User: The target is a DUF6455 domain-containing protein from Rhodobacterales: MEDHGNLSMHFWLAQGMARTIGVNVNQALNEGQIGRGEFSELIARCCHCDRSDTCMTWMGQQVSGAEALPGWCALKDRFEALRELA

The starting nanobody is: QVQLQESGGGLVQAGGSLRLSCAASGQTSDIDAMGWFRQAPGKEREFVALILLLDGSTYYADSVQGRFTISRDNAETTVYLQMNSLKPEDTAVYYCAAMGDFFAPESSQINYWGQGTQVTVSS

Structure prediction before any mutation:
């Protein structure tokens, strides 16, 4: 898991997926709703996801946001839980 | 507010090349990423390429990897898509996109789209 070539991309992508369902990860970190260690593990999961094209395409199709992340997204359960805390 | 203007589309034979440009104007300091999407007839809009403005990292859809190159002009907020070895399946309307600032506390409406430019690849 050392180098997957696009750490910056997956960091951006994870935040974009969260924003699509109304979750601001920076705010959740600042408010203590998710720890930095846990968020780092979520980014690592995203880096191992083979669905980056699908993820980007899906985000581009969301005109005004979405009520749920797709079932194939590894971050779905955690980000949707964050939305419920907000 | 950000406005995006695409240019460079056209008709080209298979195996040919085109270069698309997208100029951003307005409040461009709030943009973290710019990229390209495309929509072929009868299909949904799909991702093509992205560049992160902070560090210049690039990412490409598998279908265009090795054939397309996204780049930017640091002096102007302009991105380019160099499209080589074009195939008939690349025929689509290509849309420029600009996407929001990761560091803003709240940002639900920073995704901006151009009007699109037609690329047609004949066999």
């Amino acid at each position: 898991m050392e180098d997957h070539g696009n750490l910056s991309m997956h960091f951006w992508l994870a935040q974009g997926m969260a924003r699509t369902i109304g979750v601001n990860v920076n705010q959740a970190l600042n408010e203590g709703q998710i720890g930095r260690g846990e968020f780092s593990e979520l980014i690592a999961r995203c880096c191992h996801c083979d669905r980056s094209d699908t993820c980007m395409t899906w985000m581009g199709q969301q005109v005004s946001g979405a009520e749920a992340l797709p079932g194939w997204c590894a971050l779905k359960d955690r980000f949707e839980a964050l939305r419920e805390l907000a | 507010q950000v406005q995006l203007q695409e240019s460079g589309g056209g008709l080209v034979q298979a195996g040919g090349s085109l270069r698309l440009s997208c100029a951003a104007s307005g409040q461009t300091s709030d943009i973290d990423a710019m990229g390209w999407f495309r929509q072929a007839p009868g299909k949904e809009r799909e991702f093509v390429a992205l560049i992160l403005l902070l560090d210049g990292s690039t990412y490409y859809a598998d279908s265009v990897q090795g054939r397309f190159t996204i780049s930017r002009d640091n002096a102007e907020t302009t991105v380019y898509l160099q499209m080589n070895s074009l195939k008939p399946e690349d025929t689509a309307v290509y849309y420029c996109a600009a996407m929001g600032d990761f560091f803003a506390p709240e940002s639900s409406q920073i995704n901006y789209w151009g009007q699109g430019t037609q690329v047609t690849v004949s066999s």

How does it sit?

Advisor: It lies against a mostly helical surface. Numbering each chain sequentially, its Ala33, Leu50, Leu52, Met99 and Phe102 surround target Trp12. Framework residues cover target Met56, Thr57 and Gly60 and hydrogen-bond to Gln61, while the CDR3 loop reaches target Gln15, Arg19 and Asn24. All structures and binding changes here are computed, not measured.

User: With nanobody serine 107 to threonine, is binding tightened or loosened?

Advisor: Seemingly neither, in the prediction. Both residues only graze target Arg19 from CDR3, so the extra methyl adds no contact. The starting sequence remains the working design.

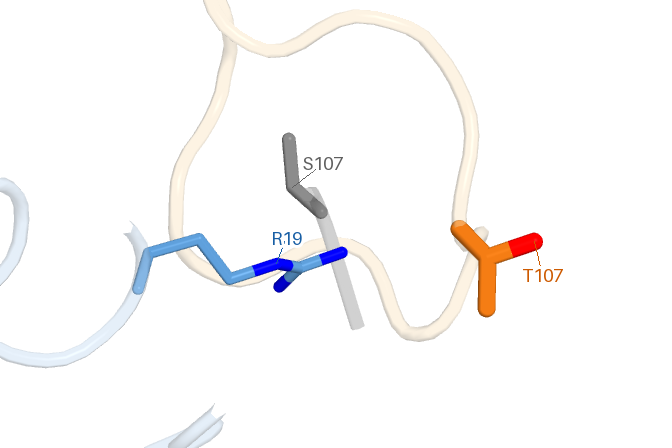
Serine 107 to threonine near target Arg19, with the old binder overlaid on the new pose, the old side chain gray, the new orange and the target blue. Dashes in these pictures mark polar contacts in a single prediction; a bond that most other predictions lack is treated as absent in the text.

User: Up, down or flat after asparagine 111 to phenylalanine?

Advisor: Predicted binding is up. Asn111, in CDR3, has no lasting contact, whereas the ring rests against target Met59 and Gly60. Glycine leaves room on a helix and methionine offers a nonpolar surface, which probably suits a ring. This becomes the working design.

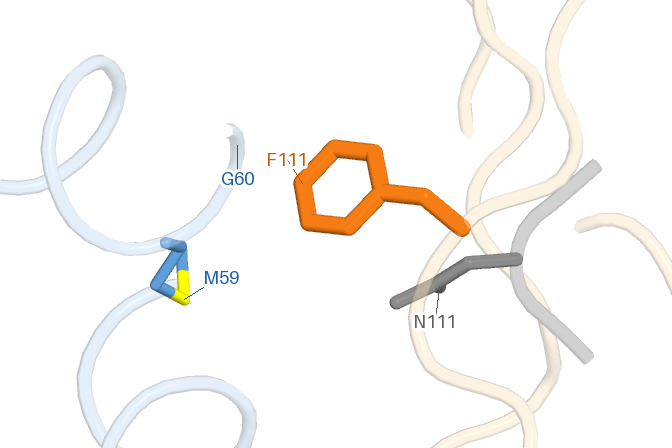
Asparagine 111 to phenylalanine, with target Met59 and Gly60.

User: Does it attach better after leucine 52 to serine?

Advisor: No, it is predicted to attach less well. Leu52, in CDR2, lies against target Ser8 and Trp12. Small, polar serine holds neither, presumably giving up nonpolar cover. Leucine stays.

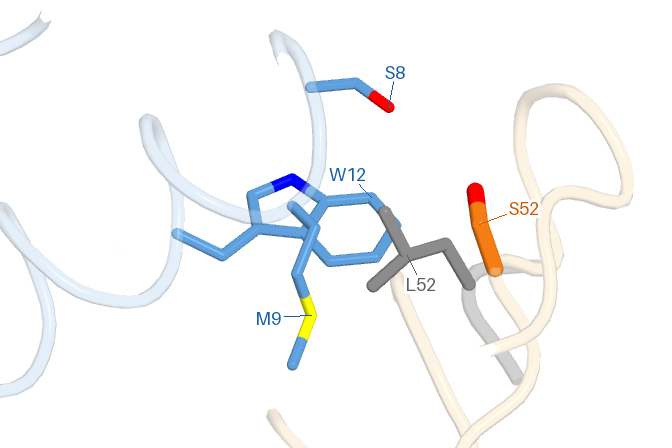
Leucine 52 to serine, with target Ser8, Met9 and Trp12.

User: What is expected from phenylalanine 102 to valine, phenylalanine 103 to tryptophan and alanine 104 to leucine?

Advisor: Little change in predicted binding. In this CDR3 stretch, Val102 keeps target Gln15 and Arg19 but loses Trp12, Gly16 and a backbone hydrogen bond. Trp103 trades target Phe11 for Val25, and positions 103 and 104 lose their backbone bonds too. The contacts don't explain why so little is lost overall. The mutant is not kept.

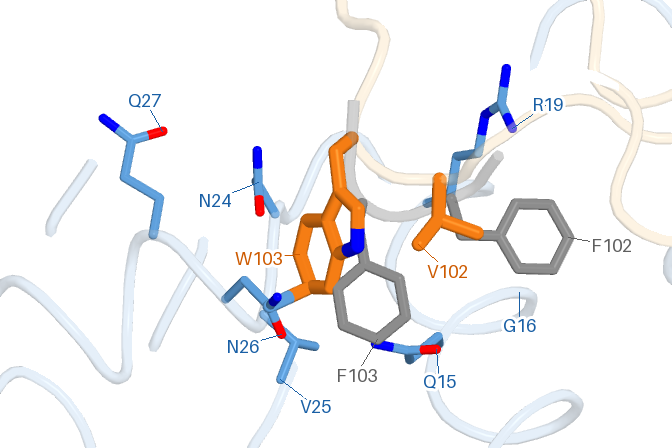
Phenylalanine 103 to tryptophan and phenylalanine 102 to valine, with target Gln15, Arg19 and Asn24 to Gln27.

User: Do glycine 100 to proline and phenylalanine 102 to leucine tighten or loosen binding?

Advisor: They tighten it, by the look of the model. Gly100 has no stable contact, but Pro100 forms a backbone hydrogen bond with target Trp12. Leu102 keeps the old ring's hold on target Trp12, Gln15 and Arg19, though not Gly16. Nanobody Ala33 and Leu50 leave Trp12. Proline may steady CDR3, but neither substitution can be credited alone. Both enter the working design.

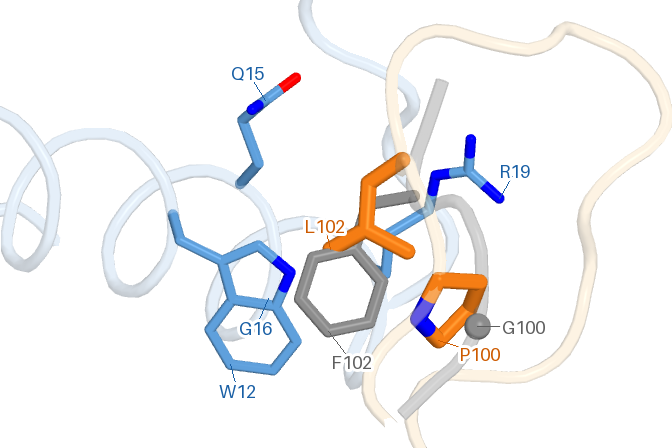
Phenylalanine 102 to leucine and glycine 100 to proline, with target Trp12, Gln15, Gly16 and Arg19.

User: Up, down or flat after tyrosine 59 to arginine and phenylalanine 103 to tyrosine?

Advisor: Down, as computed. In CDR2, Arg59 keeps target Met9 but swaps hydrogen bonds to the Gly5 and Asn6 backbone for one to Ser52. Tyr103 loses target Phe11, perhaps because a hydroxyl fits poorly there. Nanobody Pro100, Ile110 and Phe111 also release target Trp12. Either substitution could be responsible, and neither is kept.

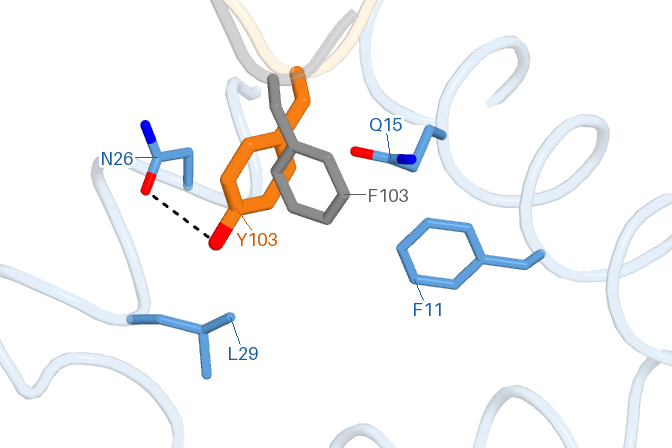
Phenylalanine 103 to tyrosine, with target Phe11, Gln15, Asn26 and Leu29.

User: Does leucine 102 to lysine make it attach better?

Advisor: No, less well in the prediction. Leucine contacts target Trp12, Gln15 and Arg19, while lysine only skims Arg19, and the nanobody shifts. A positive charge beside arginine, replacing a nonpolar group, is the likely trouble. Leucine stays.

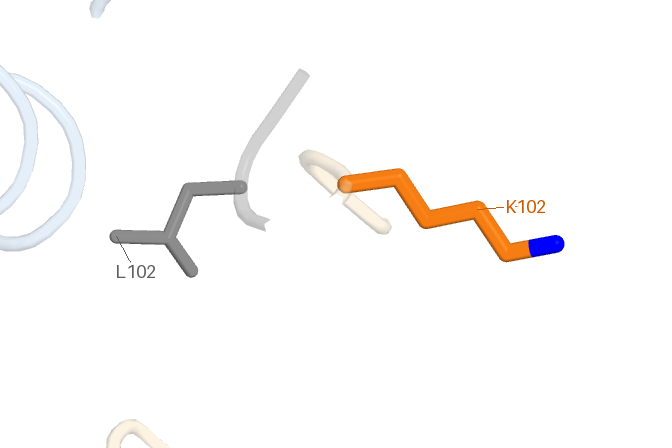
Leucine 102 to lysine, with the old binder overlaid on the new pose and no target residue near enough to draw.

User: What is the expected effect of phenylalanine 111 to alanine?

Advisor: It is expected to diminish binding greatly. In the working design, the ring spans target Trp12, Met56, Met59 and Gly60. Alanine holds none of them, and nanobody Pro100 loses its bond to Trp12. The ring appears to tie two target patches together, and it stays.

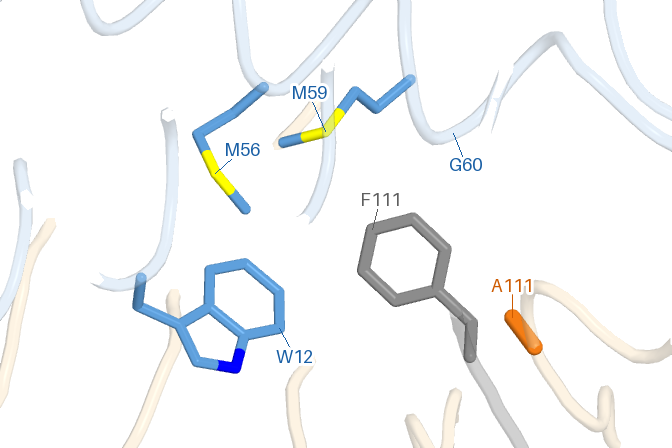
Phenylalanine 111 to alanine, with target Trp12, Met56, Met59 and Gly60.

User: With glutamate 106 to proline and isoleucine 110 to leucine, is binding tighter or looser?

Advisor: Looser, the model suggests. Both lie in CDR3. Glu106 has no lasting contact, and proline merely brushes target Arg19. Ile110 fits against target Trp12, Arg19 and Thr20, but leucine contacts Met59 instead. Isoleucine's branching may matter, or proline may distort the loop. Neither is kept.

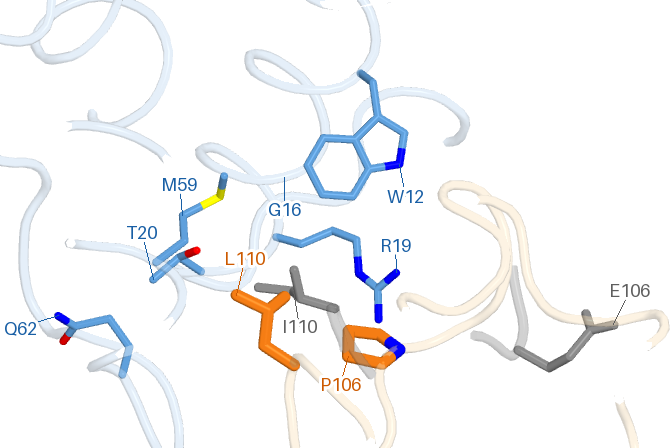
Isoleucine 110 to leucine and glutamate 106 to proline, with target Trp12, Arg19, Thr20 and Met59.

User: Up, down or flat after aspartate 32 to lysine, leucine 102 to arginine and phenylalanine 111 to tyrosine?

Advisor: Predicted binding is down, and the pose moves. In CDR1, Lys32 loses aspartate's faint touch on target Trp12. Arg102 only grazes target Arg19, echoing lysine there. Tyr111 gives up the snug fit for light contact with target Gly16, Thr20 and Met59. Charge repulsion and the added hydroxyl may both contribute. The working design is unchanged.

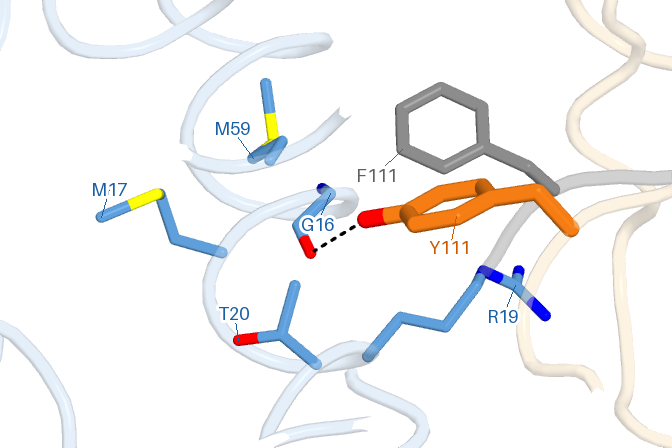
Phenylalanine 111 to tyrosine, with the old binder overlaid on the new pose, near target Gly16, Arg19, Thr20 and Met59.

User: Does it attach better after serine 108 to proline?

Advisor: Yes, it is predicted to attach better. Both residues only brush target Arg19, although nanobody Phe37 regains contact with target Gly60. Local contacts don't explain the gain, but proline may stiffen CDR3 in a useful shape. It joins the working design.

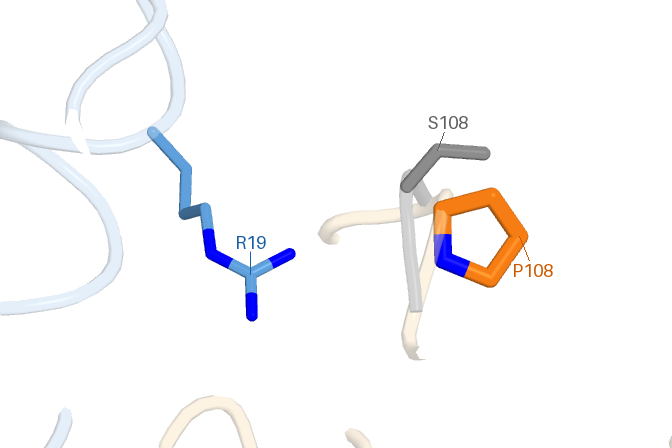
Serine 108 to proline, with target Arg19.

User: What is the expected effect of tyrosine 59 to asparagine?

Advisor: Essentially none is expected. Asparagine keeps target Met9 and bonds to Ser52 instead of the Gly5 and Asn6 backbone, so the ring seems dispensable. The working design still keeps tyrosine.

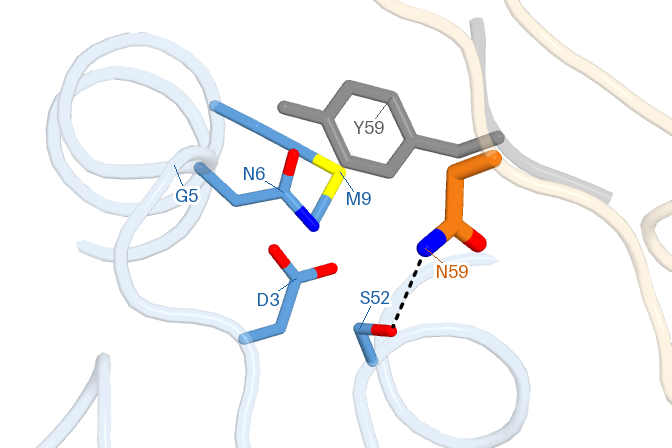
Tyrosine 59 to asparagine, with target Gly5, Asn6, Met9 and Ser52.

User: Do tyrosine 59 to leucine, alanine 104 to leucine and proline 105 to alanine tighten or loosen binding?

Advisor: They tighten it, going by the prediction. Leu59 gives up tyrosine's hydrogen bonds and nestles against target Met9 and Ser52. Leu104 loses its backbone bond to target Arg19 and just grazes Asn26. Ala105 takes up a bond to Arg19, plausibly because it has the backbone freedom that proline, loosely near target Asn24 and Asn26, lacks. The credit can't be divided, and all three enter the working design.

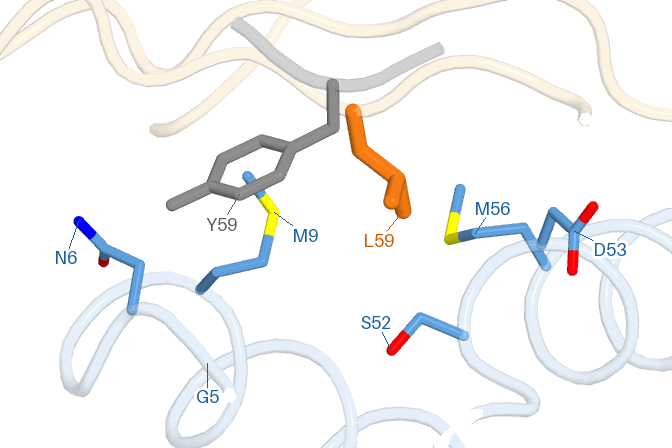
Tyrosine 59 to leucine, with target Gly5, Asn6, Met9, Ser52 and Met56.

User: Up, down or flat after proline 100 to asparagine, phenylalanine 103 to tryptophan and glutamate 106 to threonine?

Advisor: Down, in the model. Asn100 loses the backbone bond to target Trp12, and nanobody Ile110 and Phe111 also leave that residue. Trp103 adds target Val25 but drops a backbone bond to Gln15. Position 106 skims target Arg19 either way. The weakened hold around Trp12 may explain the result, though no substitution is isolated. None is kept.

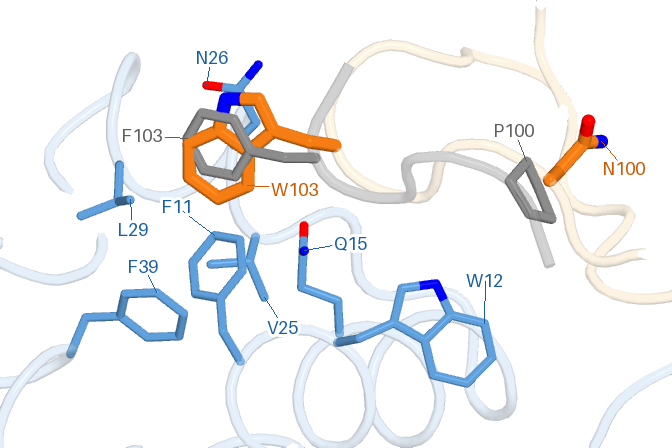
Phenylalanine 103 to tryptophan and proline 100 to asparagine, with target Phe11, Trp12, Gln15, Val25 and Asn26.

User: Does phenylalanine 103 to leucine make it attach better?

Advisor: No, it is predicted to attach less well. Phenylalanine sits among target Phe11, Gln15, Asn26 and Leu29, with backbone bonds to Gln15 and Asn26. Leucine loses Phe11, Leu29 and those bonds, so it is probably too small to fill the site. Phenylalanine stays.

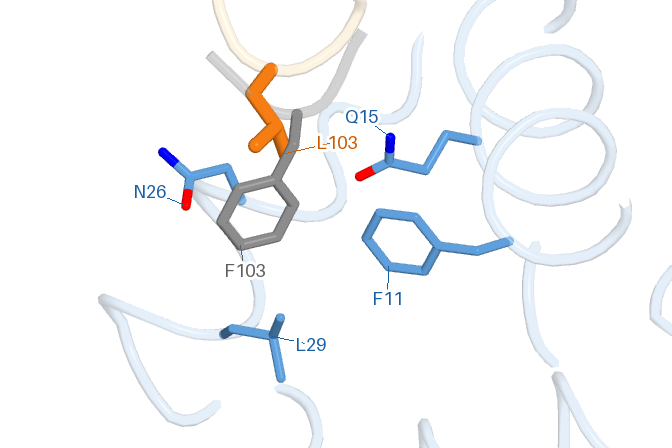
Phenylalanine 103 to leucine, with target Phe11, Gln15, Asn26 and Leu29.

User: What is the expected effect of phenylalanine 103 to glycine?

Advisor: It is expected to diminish binding sharply. All the ring's contacts vanish, leaving a backbone bond to target Asn24. Nanobody Pro100, Ile110 and Phe111 also release target Trp12, suggesting that the ring anchors the loop. The mutant is dropped.

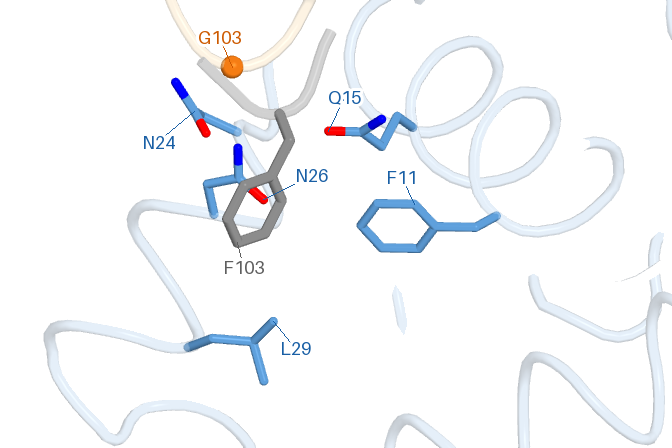
Phenylalanine 103 to glycine, with target Phe11, Gln15, Asn24, Asn26 and Leu29.

User: With leucine 52 to phenylalanine, is binding tightened or loosened?

Advisor: Seemingly neither, as computed. The ring keeps target Ser8 and Met9 and adds Trp12. Given the serine mutant, nonpolar bulk seems useful here, but leucine supplies enough and stays.

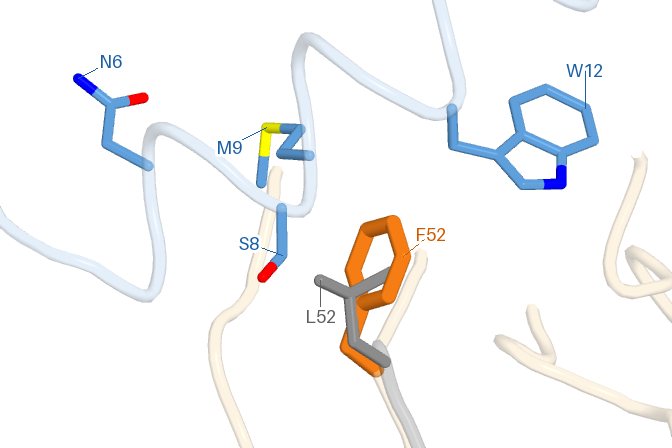
Leucine 52 to phenylalanine, with target Asn6, Ser8, Met9 and Trp12.

User: Which design is best overall?

Advisor: The working design, carrying Leu59, Pro100, Leu102, Leu104, Ala105, Pro108 and Phe111. It is predicted to bind far better than the start, with a confidently modelled interface: QVQLQESGGGLVQAGGSLRLSCAASGQTSDIDAMGWFRQAPGKEREFVALILLLDGSTLYADSVQGRFTISRDNAETTVYLQMNSLKPEDTAVYYCAAMPDLFLAESPQIFYWGQGTQVTVSS

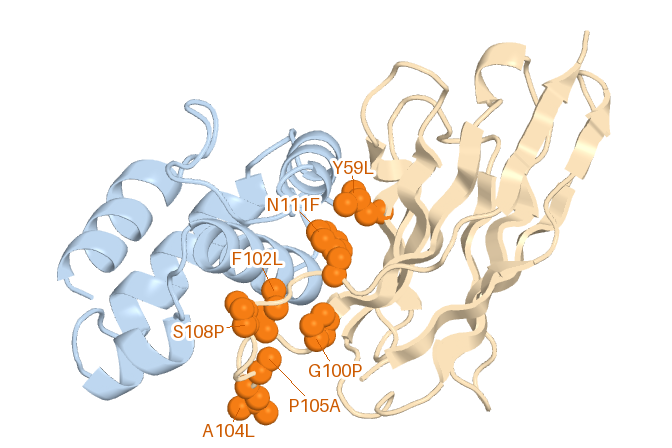
The final complex, with the target pale blue, the binder pale orange and the side chains that differ from the start as orange spheres.

User: What does this target want from a binder?

Advisor: The predictions favor two phenylalanine anchors: nanobody Phe103 among target Phe11, Gln15, Asn26 and Leu29, and Phe111 across target Trp12, Met56, Met59 and Gly60. Nanobody Met99, Leu102 and Ile110 add nonpolar cover around Trp12, while the CDR3 backbone bonds to target Arg19. Proline is favored at 108 and, together with Leu102, at 100. Nanobody position 52 prefers a sizable nonpolar side chain, and 59 is more tolerant. Framework Phe37, Glu44, Arg45, Phe47 and Trp113 contact the target stretch from Asp53 to Gln61 throughout, though their importance is untested.

The predictions argue against shrinking either anchor, serine at 52, and positive charge at 102 beside target Arg19. Tyrosine at either anchor and leucine at 110 also look unfavorable, but appear only alongside other substitutions.